A minibinder against a Clostridium winged helix-turn-helix protein

A phenylalanine on one of the target's helices, flanked by leucines and isoleucines, was the most distinctive residue of this site. The target was a winged helix-turn-helix domain-containing protein from Clostridium, possibly just one domain of it, and the binder was a helical miniprotein of 89 residues.

Target sequence: MRNNAEVLSLSIDSLNYILDKLKLLDKGNIELIEFKKSIEALKTNDLKSLIINCEDDYKTKNNDKDLDYKKININYSKRTIYIDKKEVRLTPKEFDILYVLSSNRGTIFSKEEIYKAVWKTDYVVDDSNIMAHIRRLRKKIEKDPMNPEYIITIWGVGYKFN

Starting binder: SKERREIIREFRRYRRELRELLRETRREAKKASGKNKEILSLLAMALALILSALSQIDPGSVSAKQVKQLKKVIRSGRKILKKIIKQEQ

Predicted complex (target, then binder):
């Protein structure tokens, strides 16, 4: 039984990821192809506006604005982070993971998604590497890494920035 | 207007149908194995994301085109579920 709150927030990026994974599974499967087409039609016609109305300001993520939330402050262009007004130094990979998650708040990213986005590759060599990076990142930015408030595990699905 | 009320009624109907489809998809995903389990799990995640978005929308702001497209999504998702149920028998 999953004890973590499994909160799935709709975002176009999360839905696109799901559809891409279905593409890998749907070779020759007409029903999956039809489902993907119906979702794509919804996206191009109306879903984007539905997602924007239901999520954080998607335009803020695209405008490269700094994050100022609770006690965390992130300057994306300078790649600097402050916790409670004190600078925290992250490795390049730790920052890139934080960037992917925090610039897409509410979007759930699987380990594979994070790996591909951060390592810029279609090949996943060792996705346990993501768990280790999340652990180290939590140790640096969470007040209590065992009860995180920024980087949330969605059990069985992946990670999101709260 | 009468048209607006019908659009709202159809939106609420399809939102309920989506919720039912999601519940059924999750139930069948627990029973399934291998590739079929992966497909149903991904389908359930997609349906859950769409349902979450719809639950936060004012029904009065929904267009007839959006309702029609939602119906197509439900139909296509149901076809996937039906086919996998048959394969698992």
């Amino acid at each position: 039984m999953r004890n973590n709150a499994e909160v799935l927030s709709l975002s176009i990026d999360s839905l696109n990821y799901i559809l891409d994974k279905l593409k890998l599974l749907d070779k020759g499967n007409i029903e999956l192809i039809e489902f993907k087409k119906s979702i794509e039609a919804l996206k191009t016609n109306d879903l984007k506006s539905l997602i924007i109305n239901c999520e954080d300001d998607y335009k803020t993520k695209n405008n490269d604005k700094d994050l100022d939330y609770k006690k965390i402050n992130i300057n994306y262009s300078k790649r600097t982070i402050y916790i409670d007004k004190k600078e925290v130094r992250l490795t390049p990979k730790e920052f890139d993971i934080l960037y992917v998650l925090s610039s897409n708040r509410g979007t759930i990213f699987s380990k594979e998604e994070i790996y591909k986005a951060v390592w810029k590759t279609d090949y996943v060599v060792d996705d346990s590497n993501i768990m280790a990076h999340i652990r180290r990142l939590r140790k640096k930015i969470e007040k209590d890494p065992m009860n995180p408030e920024y980087i949330i595990t969605i059990w069985g699905v992946g990670y999101k920035f709260n | 207007s009468k048209e607006r009320r019908e659009i709202i009624r159809e939106f609420r109907r399809y939102r309920r149908e989506l919720r039912e489809l999601l519940r059924e998809t999750r139930r069948e995903a627990k029973k399934a194995s291998g590739k079929n389990k992966e497909i149903l799990s991904l389908l359930a995640m997609a349906l859950a994301l769409i349902l979450s978005a719809l639950s936060q929308i004012d029904p009065g702001s929904v267009s007839a085109k959006q309702v029609k497209q939602l119906k197509k999504v439900i139909r296509s998702g149901r076809k996937i579920l039906k086919k996998i149920i048959k394969q698992e028998q």

All structures and outcomes here were computed by a structural model, and none was verified by measurement. Each variant added binder mutations to the incumbent, the best design up to that point.

1. We began with L43→R + Q56→N + Q69→E. The original residues touched the target's phenylalanine, F35, and its C54 and L42, respectively. Against the incumbent, the trio was predicted to leave a poorer binder. No reliable pose emerged, but placing charges beside hydrophobic side chains may have been costly.

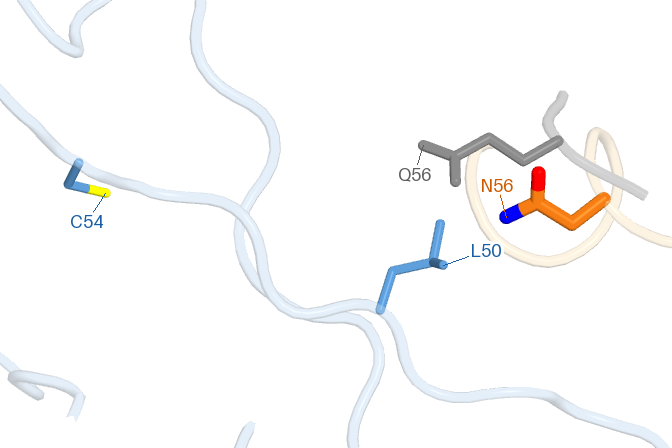
Q56→N near target L50 and C54, with the old side chain gray, the new one orange and target residues blue. These views use one predicted model apiece and draw its polar contacts as dashes; the description keeps to bonds found in a majority of the models.

2. In L43→Y + I50→Y + K72→L, the outgoing leucine lay on target F35, the isoleucine lay on target I39, and the lysine grazed target S38. On this prediction, the mutations would make binding weaker. The model could not place the binder confidently; perhaps the tyrosines were too bulky.

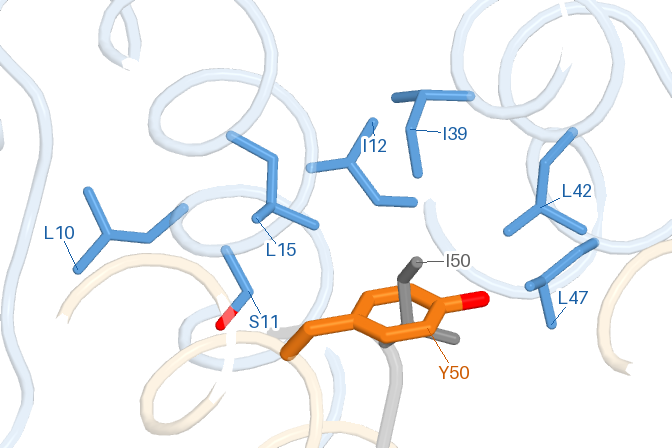
I50→Y among target L15, I39, L42 and L47.

3. Next came Q56→K + V73→F. Q56 rested on target C54, and V73, in helix 3, on target S38, I39 and L42. Predicted affinity improved, and this became the incumbent. In a shifted pose, K56 only brushed target V7, while F73 kept the valine's partners and reached target F35. The ring plausibly filled that hydrophobic patch better, although the mutations were not separated.

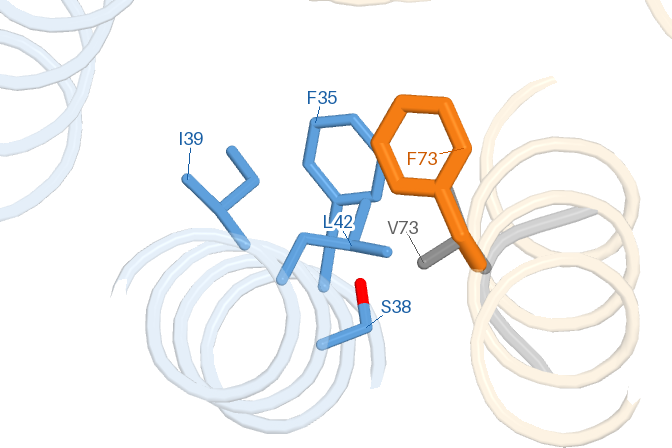
V73→F beside target F35, S38, I39 and L42, with the old binder laid onto the new pose.

4. S41→F + M45→R + A46→L altered helix 2. S41 had no stable partner, M45 touched target Y17 and I18, and A46 touched target I18 and F35. The set was predicted to leave a much poorer binder, with no trustworthy pose. Charge at 45 or crowding at 46 could have disrupted the hydrophobic contact.

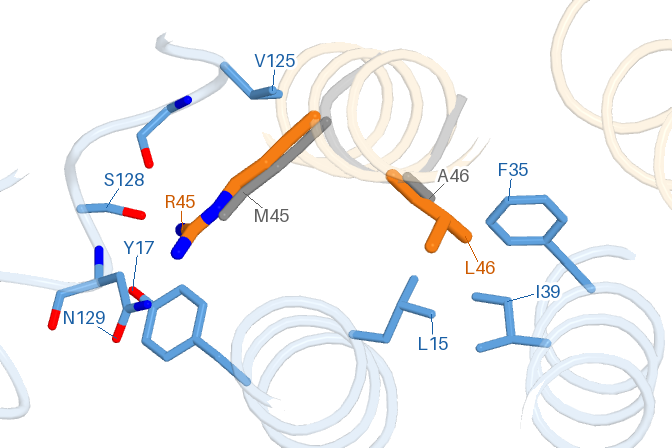
M45→R + A46→L near target L15, Y17, F35 and I39, with the variant laid onto the earlier pose.

5. With I39→L + K72→R + F73→V, the residues replaced were I39 on target L32, K72 at the edge of target S38, and F73 on the patch around target F35. Binding was predicted to be far weaker. No dependable pose was found. Because the other mutations were conservative, losing the ring seemed the likeliest cause.

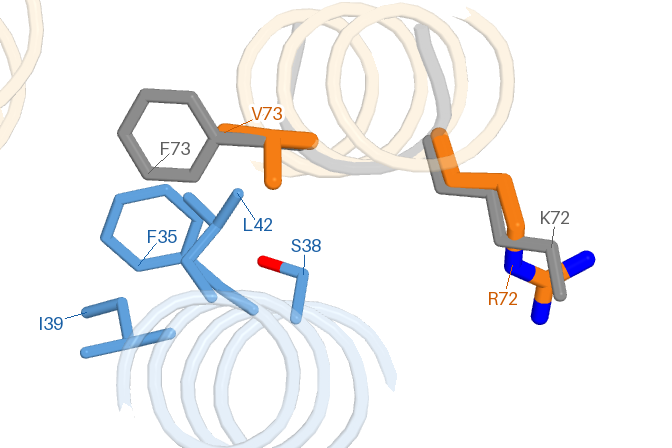
F73→V + K72→R near target F35, S38, I39 and L42, with the variant laid onto the earlier pose.

6. In A48→Y + S52→V + I57→R, only the loop residue I57 had a steady partner, target L50. Predicted affinity was about the same, so the incumbent stayed. R57 hydrogen-bonded to target S49, while Y48 and V52 found no lasting contact. The pose moved and binder Q66 left target D46, so gains and losses may have cancelled.

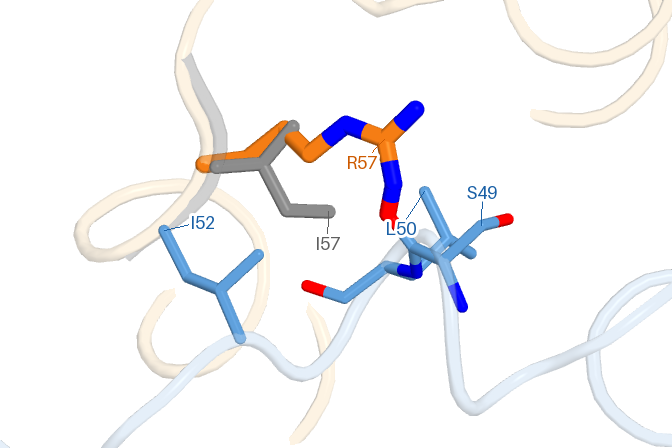
I57→R near target S49, L50 and I52, with the old binder laid onto the new pose.

7. Q69→L + K79→R + I80→L changed helix 3. Q69 skimmed target A41, L42 and N45, K79 formed a salt bridge with target E34, and I80 sat on target E31, L32 and F35. The trio was predicted to make a better binder and was kept. In an adjusted pose, L69 met target N45, R79 lost the bridge, and L80 retained the isoleucine's partners. These contacts did not clearly explain the gain.

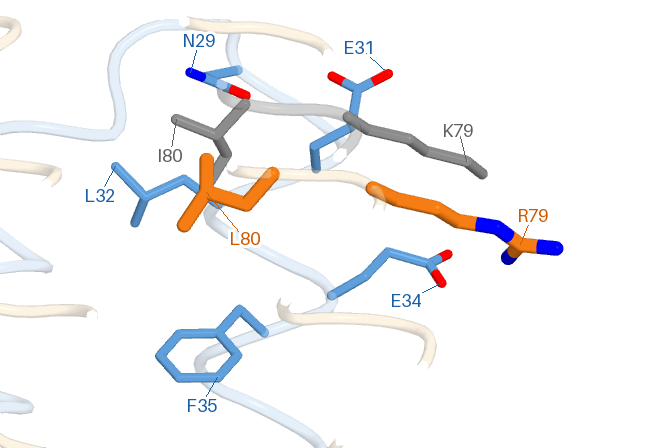
I80→L + K79→R beside target E31, L32, E34 and F35.

8. For A29→S + L49→I + K65→R, A29 had no regular contact, L49 lay on target S14, and K65 just reached target N45 and D46. On this prediction, binding would be essentially no different, and the variant was set aside. I49 added target S11 and L15, and R65 paired with target D46, evidently without net benefit.

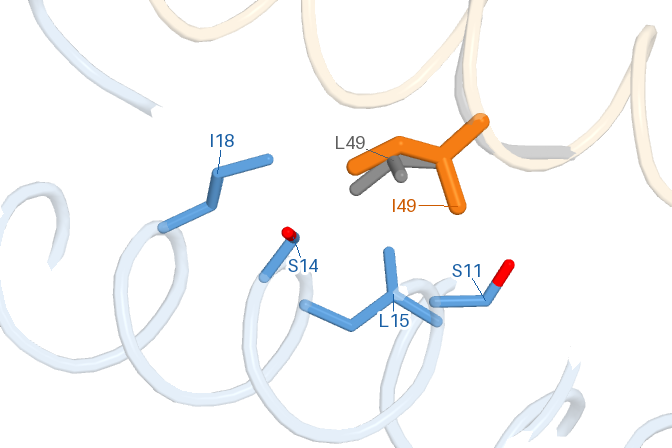
L49→I among target S11, S14, L15 and I18, with the old binder laid onto the new pose.

9. In S41→I + A53→I + K86→R, only A53 had a consistent partner, target I51. Predicted affinity rose, giving a new incumbent. The pose shifted, and I41 lay against target E112, E113 and K116, presumably using their side-chain carbons. Binder E38 gained a salt bridge to target K116, and M45 reached target E113. I53 made only light contact and R86 none that lasted, so engaging this second surface probably mattered most.

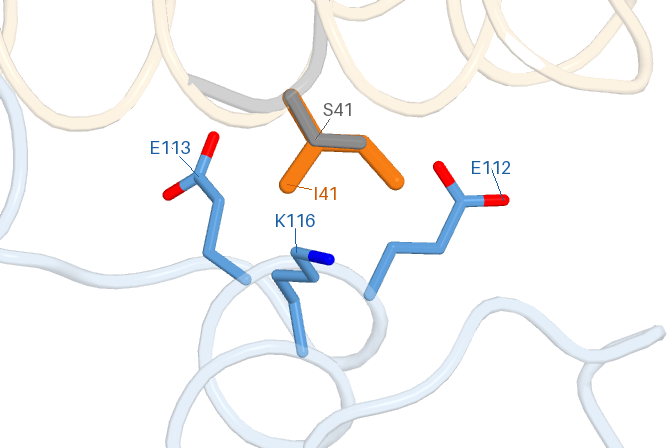
S41→I beside target E112, E113 and K116, with the old binder laid onto the new pose.

10. R26→Q + I41→M + L80→V followed. R26, in helix 1, bonded to the target's I108 backbone and E113 side chain; I41 covered target E112, E113 and K116; L80 touched target E31, L32 and F35. The binder was predicted to be roughly unchanged, and the incumbent remained. Q26 lost those bonds and V80 kept its partners. M41 moved to target V125 and D126, and fresh contacts with target T121 and Y123 may have helped compensate.

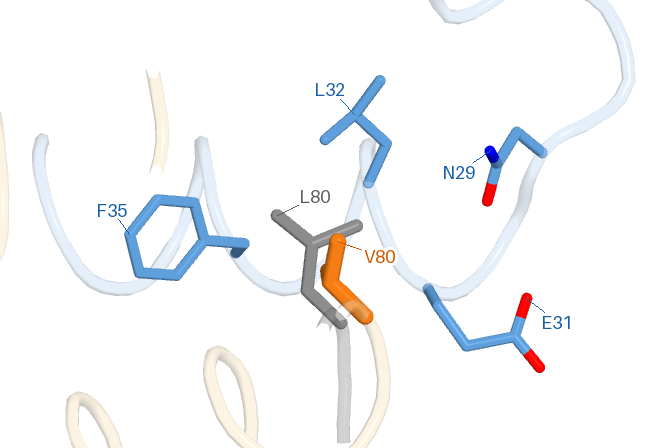
L80→V beside target N29, E31, L32 and F35.

11. In A29→S + L49→I + S52→N, A29 grazed target E112, L49 lay among target S14, L15, N104, T107 and F109, and S52 hydrogen-bonded to target T107. The modelled binding was stronger, and all three were carried forward. S29 bonded to target E112, I49 kept most of the leucine's partners, and N52 bonded to both target T107 and the R105 backbone. Asparagine's longer reach may have helped, but variant 8, which shared the other two mutations, had a different background and could not isolate it.

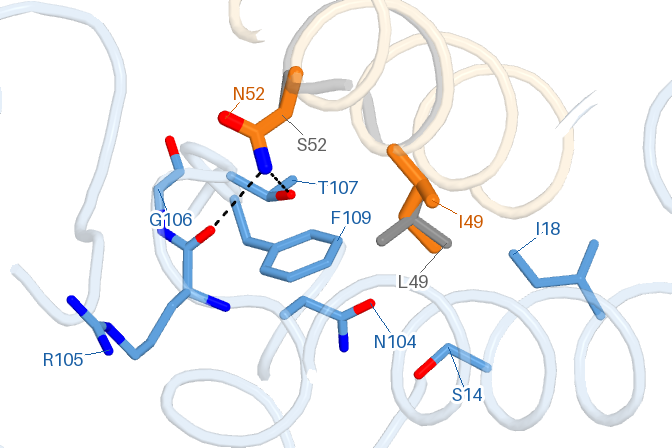
L49→I + S52→N near target S14, I18, N104, R105, T107 and F109.

12. E20→R + L43→M + F73→V replaced a glutamate without steady contact and two residues touching target F35. Predicted affinity fell sharply. R20 stayed unengaged and M43 still met target F35, but V73 did not, and binder S29 lost its bond to target E112. As in variant 5, the missing ring was a plausible cause.

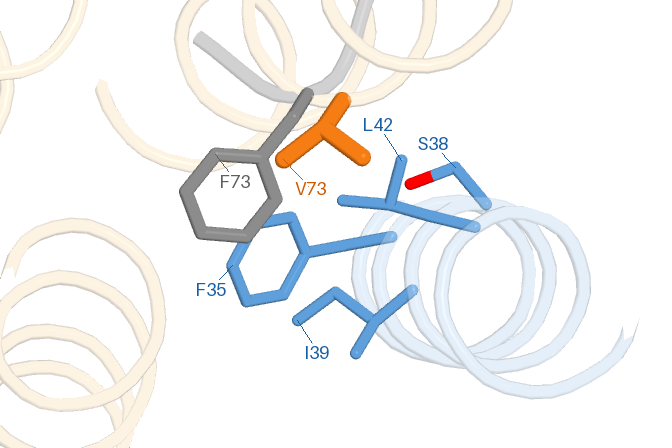
F73→V beside target F35, S38, I39 and L42.

13. Before M45→W + K56→Y + G77→M, M45 spanned target I18, F109 and E113, K56 bonded to the target's R105 backbone, and G77 scarcely met target F35. The set was predicted to leave a far poorer binder. W45 touched target Y17 and I18, Y56 bonded to target N104, and M77 reached target F35. The added bulk may have displaced the binder, which lost bonds to target I108 and E112.

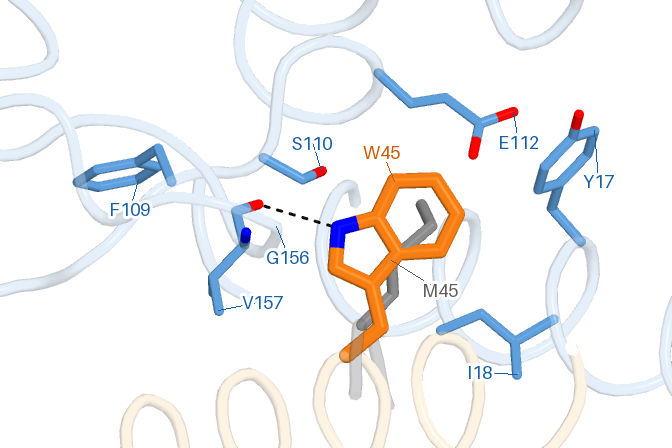
M45→W near target Y17, I18, F109 and E112.

14. In D58→N + G77→I + K83→E, D58 had no stable contact, G77 lay just beside target F35, and K83 formed a salt bridge with target E31. On this prediction, binding would be much weaker. E83 now faced that glutamate with a like charge, which was probably repulsive. I77 met target F35 while binder A46 lost it, suggesting crowding as well.

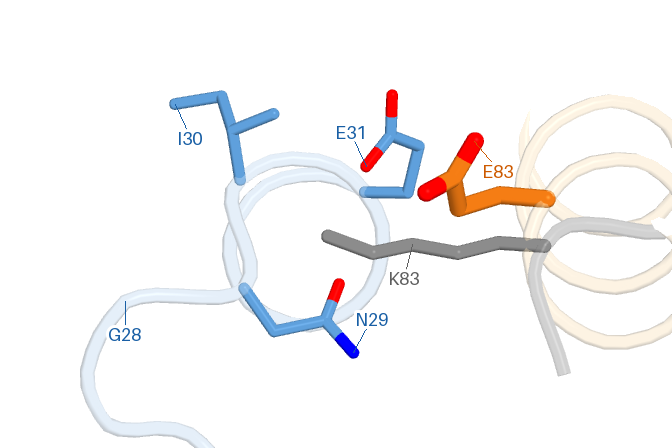
K83→E near target N29, I30 and E31.

15. R26→M + I57→M replaced the arginine bonded to target I108 and E113 and the isoleucine on target L50. Predicted affinity dropped steeply. M57 kept its partner, but M26 only brushed target V124 and V125, and the shifted binder lost its bonds to target E112. The arginine probably anchored this edge, though variant 10 suggested that its loss could be offset.

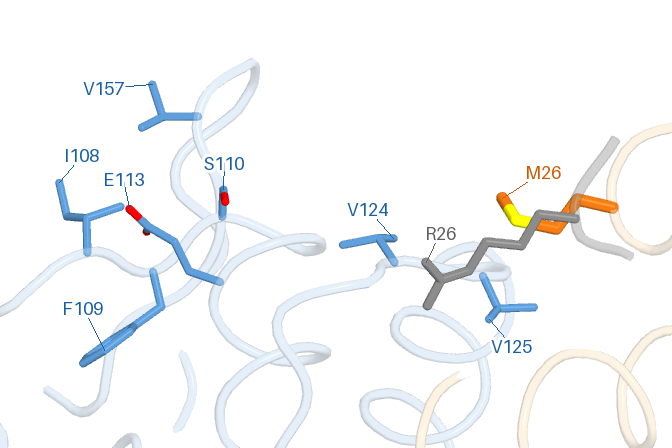
R26→M near target I108, E113, V124 and V125.

The best design was variant 11, which accumulated the mutations of variants 3, 7, 9 and 11. It was predicted to bind far better than the start, with a confidently modelled interface.

Final binder: SKERREIIREFRRYRRELRELLRETRRESKKASGKNKEILILLAMALAIILNILSKIDPGSVSAKQVKLLKKFIRSGRRLLKKIIRQEQ

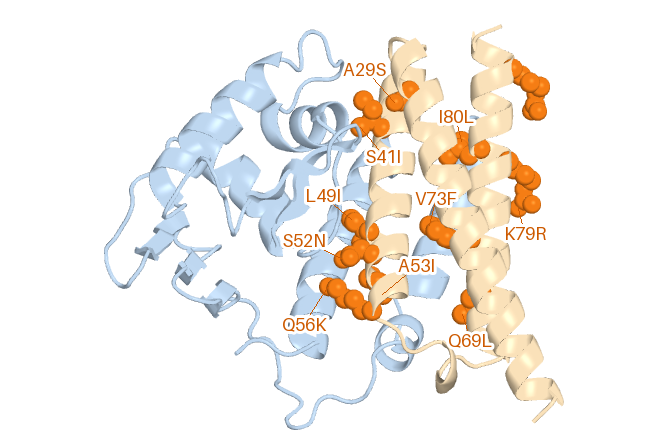
The final complex, with the target pale blue, the binder pale orange and side chains changed from the start as orange spheres.

So what did this target want? The predictions favored a hydrophobic core, with binder F73, L43, A46 and L80 around target F35, and binder L42, M45 and I49 along the helix bearing target L15 and I18. They favored a nonpolar side chain at binder position 41, extending onto the surface around target E113. At the rim, they favored complementary polar groups: binder R26 for target E113, S29 for target E112, N52 for the target's R105 backbone and T107, and K83 for target E31.

Because mutations came in groups, the warnings were tentative. The predictions argued against shrinking binder F73, enlarging A46 or G77, putting charge or a large ring at binder positions 43 and 45, removing R26 without compensation, and facing target E31 with another acid.